Student: Which surface of the target does this antibody Fv cover?

Tutor: It covers a helix and a neighbouring strand of a DUF503 domain-containing protein from a Bacillota bacterium. All structures and binding effects here are computed, not measured.

Student: The target sequence is: MVVGTLRVTLSLDGAQSLKEKRRIVQSLVQRLHNEFPVSVSEVDDHEVWTRATLGVAYVSNDGRHADRVLAQVVRYLEREREAYVVDYEVEIR

The starting Fv is: VH: QVQLQESGPELVKPGASVKISCKASGYTFTDYDMSWVKQSNGKSLEWIGIIDPFFGKTNYNQKFKGKATLTVDQASSTAYMQLNSLTSEDSAVYYCVRFDFKLAKFDYWGQGTTLTVSS VL: DIVLTQSPSSIYASLGERVTLTCKASQDVYNRLNWFQQKPGKSPKTLIYRASELMDGVPSRFSGGGSGQDYSLTISSLEFEDIGIYYCLQLKGDTFTFGGGTRLEIK

The predicted pose of the binder on its target:
Amino acid sequence: MVVGTLRVTLSLDGAQSLKEKRRIVQSLVQRLHNEFPVSVSEVDDHEVWTRATLGVAYVSNDGRHADRVLAQVVRYLEREREAYVVDYEVEIR
Amino acid sequence: QVQLQESGPELVKPGASVKISCKASGYTFTDYDMSWVKQSNGKSLEWIGIIDPFFGKTNYNQKFKGKATLTVDQASSTAYMQLNSLTSEDSAVYYCVRFDFKLAKFDYWGQGTTLTVSS
Amino acid sequence: DIVLTQSPSSIYASLGERVTLTCKASQDVYNRLNWFQQKPGKSPKTLIYRASELMDGVPSRFSGGGSGQDYSLTISSLEFEDIGIYYCLQLKGDTFTFGGGTRLEIK
Repeated sequence: MVVGTLRVTLSLDGAQSLKEKRRIVQSLVQRLHNEFPVSVSEVDDHEVWTRATLGVAYVSNDGRHADRVLAQVVRYLEREREAYVVDYEVEIR
Repeated sequence: QVQLQESGPELVKPGASVKISCKASGYTFTDYDMSWVKQSNGKSLEWIGIIDPFFGKTNYNQKFKGKATLTVDQASSTAYMQLNSLTSEDSAVYYCVRFDFKLAKFDYWGQGTTLTVSS
Repeated sequence: DIVLTQSPSSIYASLGERVTLTCKASQDVYNRLNWFQQKPGKSPKTLIYRASELMDGVPSRFSGGGSGQDYSLTISSLEFEDIGIYYCLQLKGDTFTFGGGTRLEIK
């Protein structure tokens, strides 16, 4: 059993309130759940409206498969217009 | 060790199509994305697009949508780029290059394929 | 599209000199910037990734720096083998773009 994890930091410089940030992040999380077989949640920066940190997890029997799923998650996030990928880190455990 | 071997030079007529190949060796082909780059006049560089050979998913530079089609053959560890409706503006050197998404780098480049479109 | 502007377009320098090339992005690229070298008639060779990380086998006289929109490549002591064209490349977002290049020559 292999677990792939992705920690991604997003910039939301256009957000004007925590309410606006929460809408953007909730939309992202729901879309990631719909598009990918992953577990996703906001794992840090909850009280900062200009930044969000997402945690993504994928369970597989194959570390290469987990790696490629997480690569596709990152590529999906790179297309976002309301949130910008600042940095990310992938680990396969 | 890691090598990307492109197909040889092509001389083609306007309106034709061409398919350039990029054979990968020295690594597991499906572990990395493959990108394609156009170099015009020995200097000007443009990104064409990228393919994930594991899922077959592509992303194209808008400029090259309809011009270029990226595919892979996993069994032969080979990436392909087809260019359609060729004009003299398509004359260039074309590179395949491996993309490492974890480190955000183009790490290994093919030797280049010279395409000449001439009447 | 993110525009990368390299300057100067050409550098003429003596052996042993310190040389600095710049790359300015039209927006923050969050350090997803590569530098690569192309010698005449050869394919590109990547030198630096993530703005400042050296590729394996690249001499330590090469270094990268900067952040946000402003990036630089420095050669601490120019050698004859360093002749060529140097490009920056940004890998942010879904469309990758290149700088116009800086030609480095030895006078």

How are residues identified?

Tutor: Numbering is sequential along each chain. Binder residues are marked heavy-chain or light-chain, and the rest are the target's. Each step edits the parent sequence, meaning the best design so far.

Student: Heavy-chain T30 grazes the target's R64 and R68. Would you expect T30K to loosen the hold?

Tutor: Yes, the predicted hold is far looser, and no reliable pose emerges. A lysine beside two arginines may be repelled. The parent sequence stays.

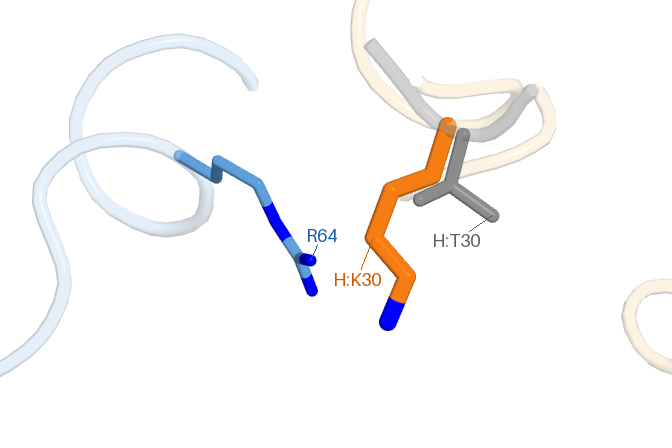
Heavy-chain T30K near target R64, with the old side chain gray, the new one orange and target residues blue. Each close-up shows one of several predicted models, with close polar atoms joined by dashes; the text follows the consensus of the predictions, so the two can differ.

Student: Heavy-chain F54 rests against H65 and R68. How does F54I affect binding strength?

Tutor: Computed strength falls sharply. The binder sits differently, with isoleucine just brushing R75. A flat ring probably fits against histidine and arginine better than a branched side chain does.

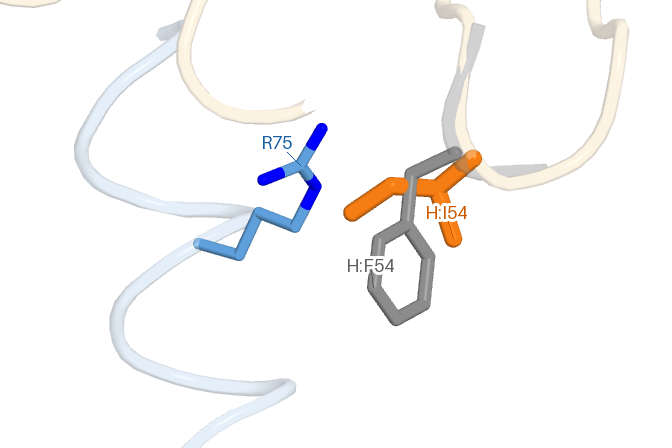
Heavy-chain F54I with target R75.

Student: Light-chain D94 lies against R79. Should I expect D94E to boost binding?

Tutor: No, expect a steep decline, with no dependable placement. The charge is unchanged, so the extra length may fit poorly, but the contacts don't explain so large a loss.

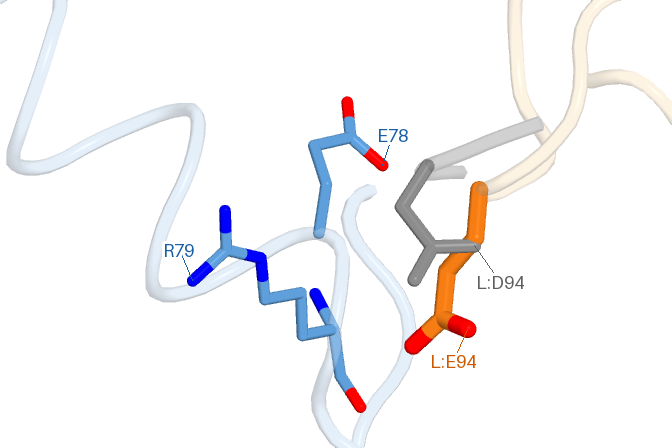
Light-chain D94E with target E78 and R79.

Student: Heavy-chain D52 forms a salt bridge with R68 and a hydrogen bond with Q72, while light-chain Y30 leans on V86. Would heavy-chain D52S plus light-chain Y30G weaken the grip?

Tutor: Yes, the modelled grip is much weaker, and the pose is uncertain. Losing either a charge pair or an aromatic contact could hurt, and their effects can't be separated here.

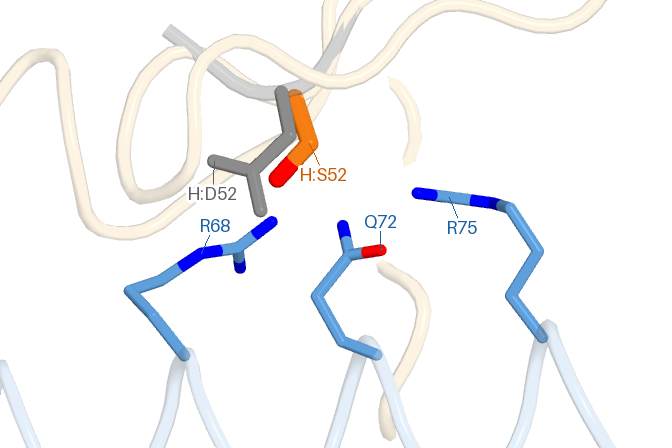
Heavy-chain D52S with target R68, Q72 and R75.

Student: Heavy-chain F55 nestles among H65, R68, V69 and Q72. What is the impact of F55Y?

Tutor: Predicted binding drops heavily, leaving no trustworthy pose. Tyrosine adds only a hydroxyl, which may lack room or a hydrogen-bond partner against this part of the helix.

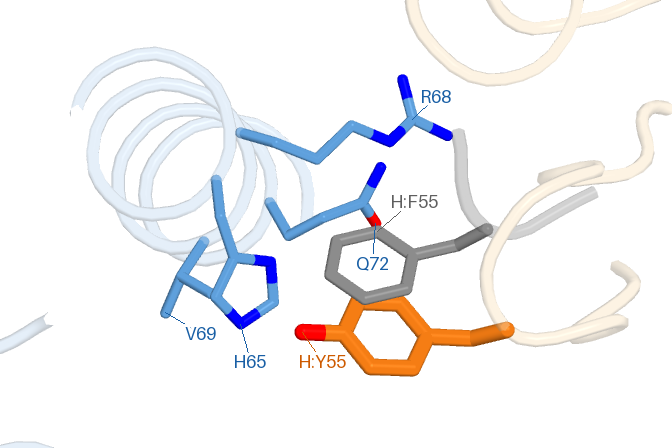
Heavy-chain F55Y with target H65, R68, V69 and Q72.

Student: Heavy-chain T28 contacts R64, and heavy-chain Y32 skims R68. Should T28G with Y32G improve binding?

Tutor: No, expect little change, so the parent sequence stays. Heavy-chain G28 has no stable contact, and heavy-chain G32 still skims R68. New contacts may compensate: heavy-chain F54 meets R64, heavy-chain F101 meets V74, and light-chain R32 hydrogen-bonds to the V86 backbone.

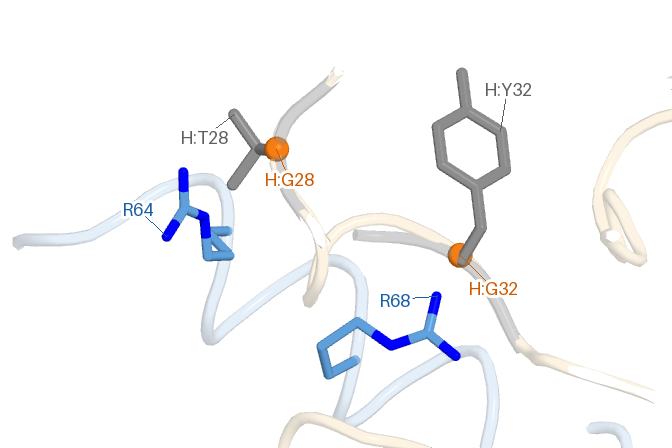
Heavy-chain T28G and Y32G with target R64 and R68.

Student: Heavy-chain I50 only just reaches R75. Would I50V loosen the hold?

Tutor: Yes, greatly, in the prediction, and the binder can't be placed with confidence. So faint a contact doesn't explain that. Perhaps isoleucine's extra carbon supports nearby binder side chains.

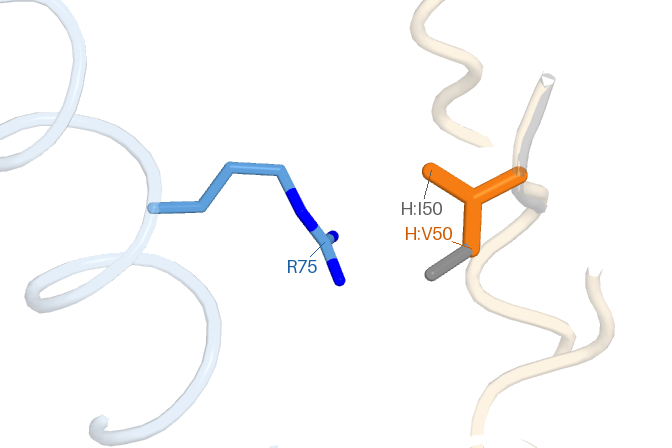
Heavy-chain I50V with target R75.

Student: Heavy-chain F101 packs against L70, A71, Y88 and V90, with a backbone hydrogen bond to Y88. What does F101V do to binding strength?

Tutor: Computed strength plunges, with no convincing pose. Valine is probably too small to span this hydrophobic patch between helix and strand.

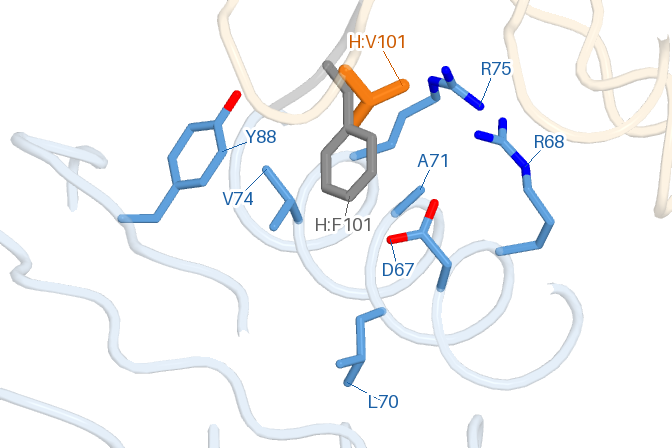
Heavy-chain F101V with target residues including L70, A71, V74 and Y88.

Student: Heavy-chain F54 sits on H65 and R68, and light-chain R50 pairs with D87. Should heavy-chain F54M with light-chain R50S give a boost?

Tutor: No, expect a large decline, without a settled pose. An aromatic ring and a salt bridge disappear together, and either loss could be responsible.

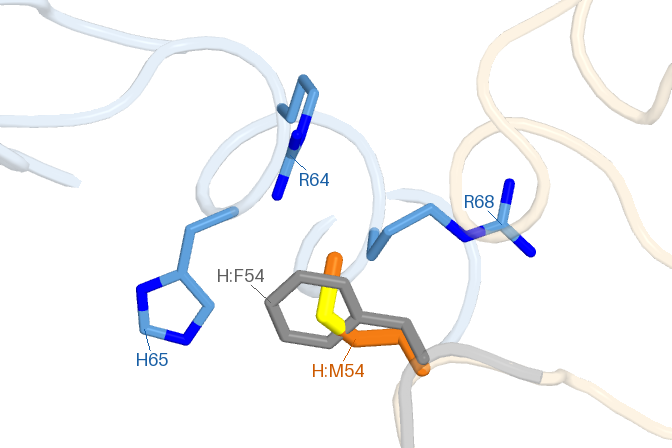
Heavy-chain F54M with target R64, H65 and R68.

Student: Heavy-chain K57 lies against Q72. Would K57F slacken the hold?

Tutor: Yes, the predicted hold loosens. Phenylalanine still meets Q72, and light-chain R32 gains a hydrogen bond to the V86 backbone. However, heavy-chain D31 loses its salt bridge to R64 and heavy-chain F101 leaves L70, suggesting the ring shifts the fit. The starting design remains the parent sequence.

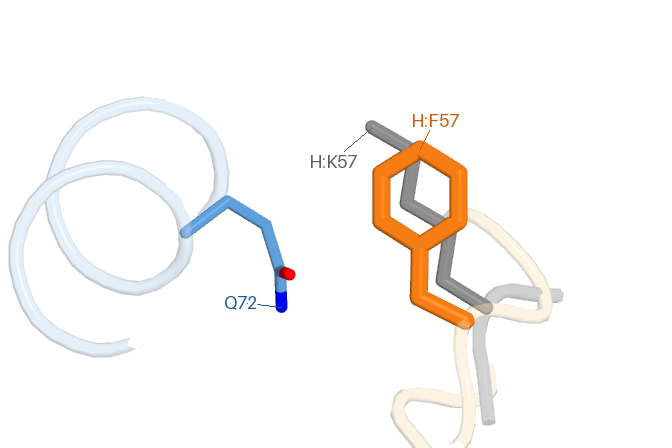
Heavy-chain K57F with target Q72.

Student: Back at heavy-chain F54, against H65 and R68, what is the effect of F54Y?

Tutor: Modelled binding strengthens, and this becomes the parent sequence. Tyrosine keeps both contacts and hydrogen-bonds to H65, while heavy-chain F101 gains V74. This hydroxyl finds a partner, which may be why the same substitution fares differently one position along.

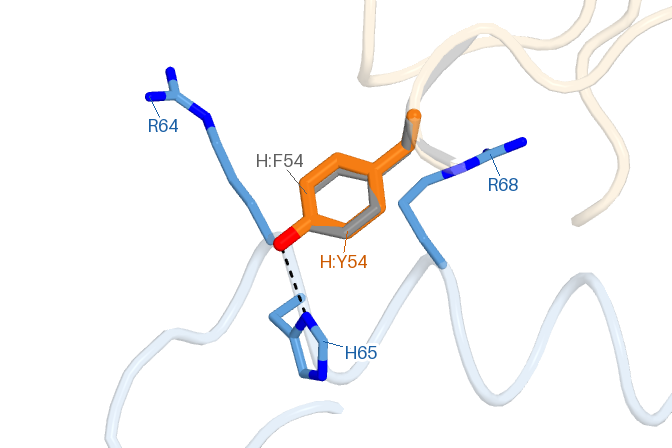
Heavy-chain F54Y with target R64, H65 and R68.

Student: Light-chain R32 now forms a salt bridge with E78, touches V85, and hydrogen-bonds to the V85 and V86 backbones. Should I expect a boost from R32K?

Tutor: Yes, a boost is predicted, and the edit is carried forward. Lysine keeps only the salt bridge and the V85 hydrogen bond, so contacts alone don't explain the gain. Its smaller charged tip may fit more comfortably.

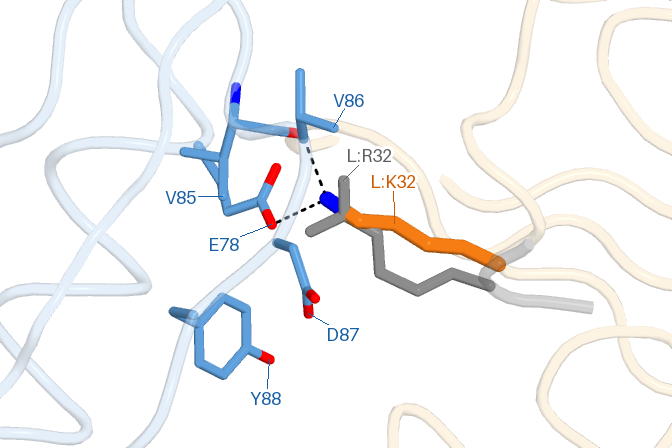
Light-chain R32K with target residues including E78, V85 and V86.

Student: Heavy-chain F101 currently touches A71, V74, Y88 and V90, while heavy-chain A104 has no lasting contact. Would F101W with A104I loosen the hold?

Tutor: No, the computed hold tightens, and both edits join the parent sequence. Tryptophan keeps those contacts and the backbone bond to Y88, adds packing with D67 and L70, and hydrogen-bonds to D67. Isoleucine reaches Y88. Fuller coverage of the patch probably helps, though neither edit can take sole credit.

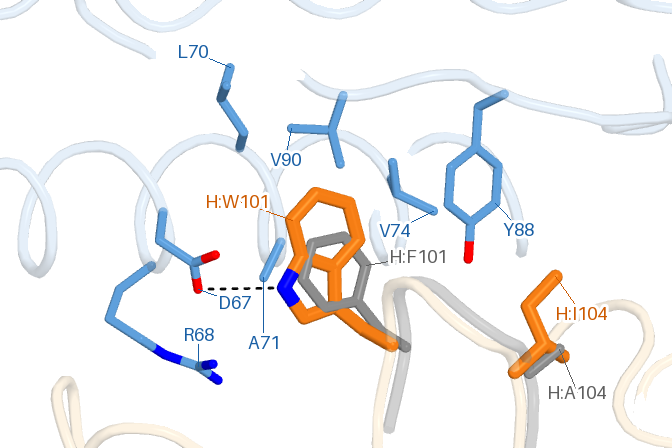
Heavy-chain F101W and A104I with target residues including D67, L70, Y88 and V90.

Student: Light-chain K32 engages E78 and the V85 backbone. How does K32G change binding strength?

Tutor: Predicted strength falls drastically, so lysine stays. Glycine makes no persistent contact, heavy-chain W101 loses D67, and heavy-chain I104 loses Y88. A positive side chain here seems to steady the wider interface.

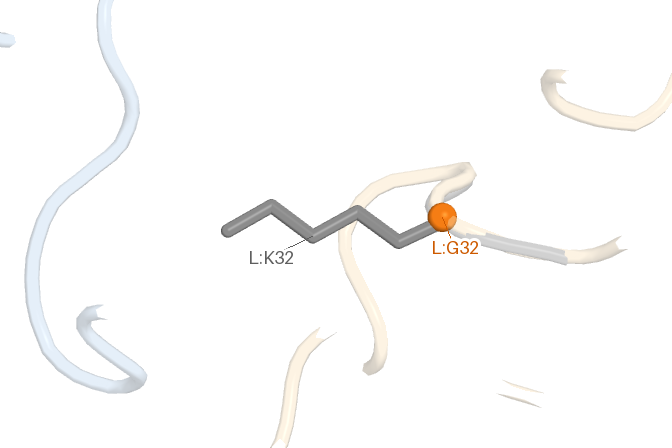
Close-up of light-chain K32G.

Student: Besides their packing, heavy-chain Y54 hydrogen-bonds to H65, and heavy-chain W101 to D67. Should Y54F with W101F improve binding?

Tutor: No, expect a decline. The phenylalanines preserve most of the packing, but both of those bonds vanish, and heavy-chain N59 stops resting on R75. The rings' polar groups probably matter, though this step doesn't separate their contributions.

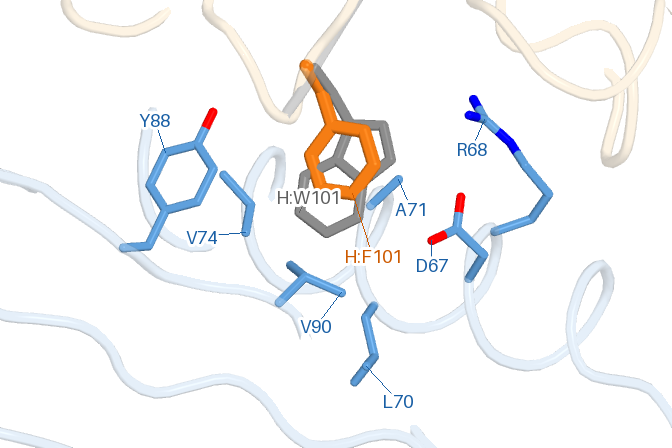
Heavy-chain W101F with target residues including D67, L70, V74 and Y88.

Student: Heavy-chain D52 pairs with R68 and both touches and hydrogen-bonds to Q72. Would D52Y weaken the grip?

Tutor: Yes, the modelled grip weakens. Tyrosine lies against R75 instead, while heavy-chain K57 loses its packing with Q72, heavy-chain N59 with R75, and light-chain Y30 with Y84. A compact acid likely suits this arginine-rich spot better than a bulky neutral ring.

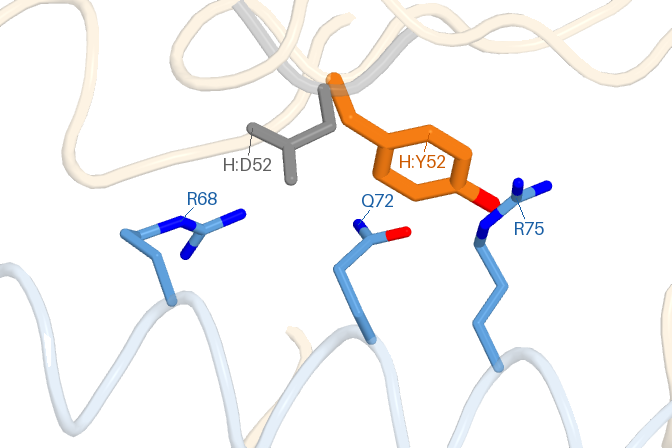
Heavy-chain D52Y with target R68, Q72 and R75.

Student: Which design is best overall?

Tutor: The one carrying heavy-chain F54Y, F101W and A104I with light-chain R32K. It is predicted to bind far better than the start, with a confidently modelled interface.

Its sequence is: VH: QVQLQESGPELVKPGASVKISCKASGYTFTDYDMSWVKQSNGKSLEWIGIIDPYFGKTNYNQKFKGKATLTVDQASSTAYMQLNSLTSEDSAVYYCVRFDWKLIKFDYWGQGTTLTVSS VL: DIVLTQSPSSIYASLGERVTLTCKASQDVYNKLNWFQQKPGKSPKTLIYRASELMDGVPSRFSGGGSGQDYSLTISSLEFEDIGIYYCLQLKGDTFTFGGGTRLEIK

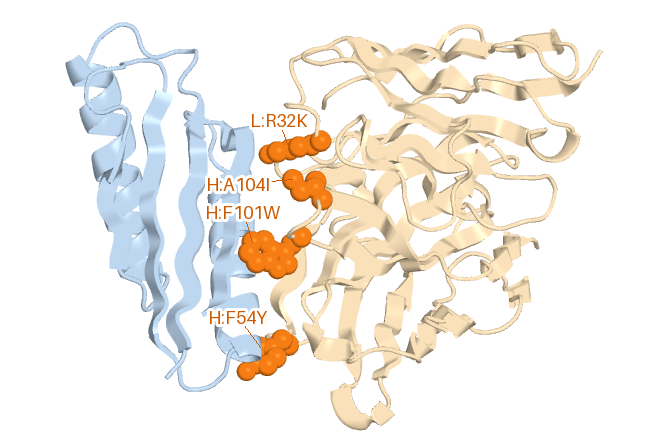
The final complex, with the target pale blue, the binder pale orange and side chains that differ from the start as orange spheres.

Student: What does this target want from a binder?

Tutor: The predictions favor acids at heavy-chain 31, 33 and 52, facing the helix's R64, R68 and R75. Beside them, they favor tyrosine at heavy-chain 54 to bond with H65, and phenylalanine at heavy-chain 55. Between helix and strand, they prefer heavy-chain W101 together with heavy-chain I104, covering the hydrophobic patch and reaching D67. Light-chain 32 is best positively charged for E78, with lysine ahead of arginine.

They argue against shrinking heavy-chain 50 or 101, removing the ring at heavy-chain 54, or giving up the charge at heavy-chain 52 or light-chain 32. They also disfavor lysine at heavy-chain 30, phenylalanine at heavy-chain 57, and even edits as conservative as heavy-chain F55Y and light-chain D94E.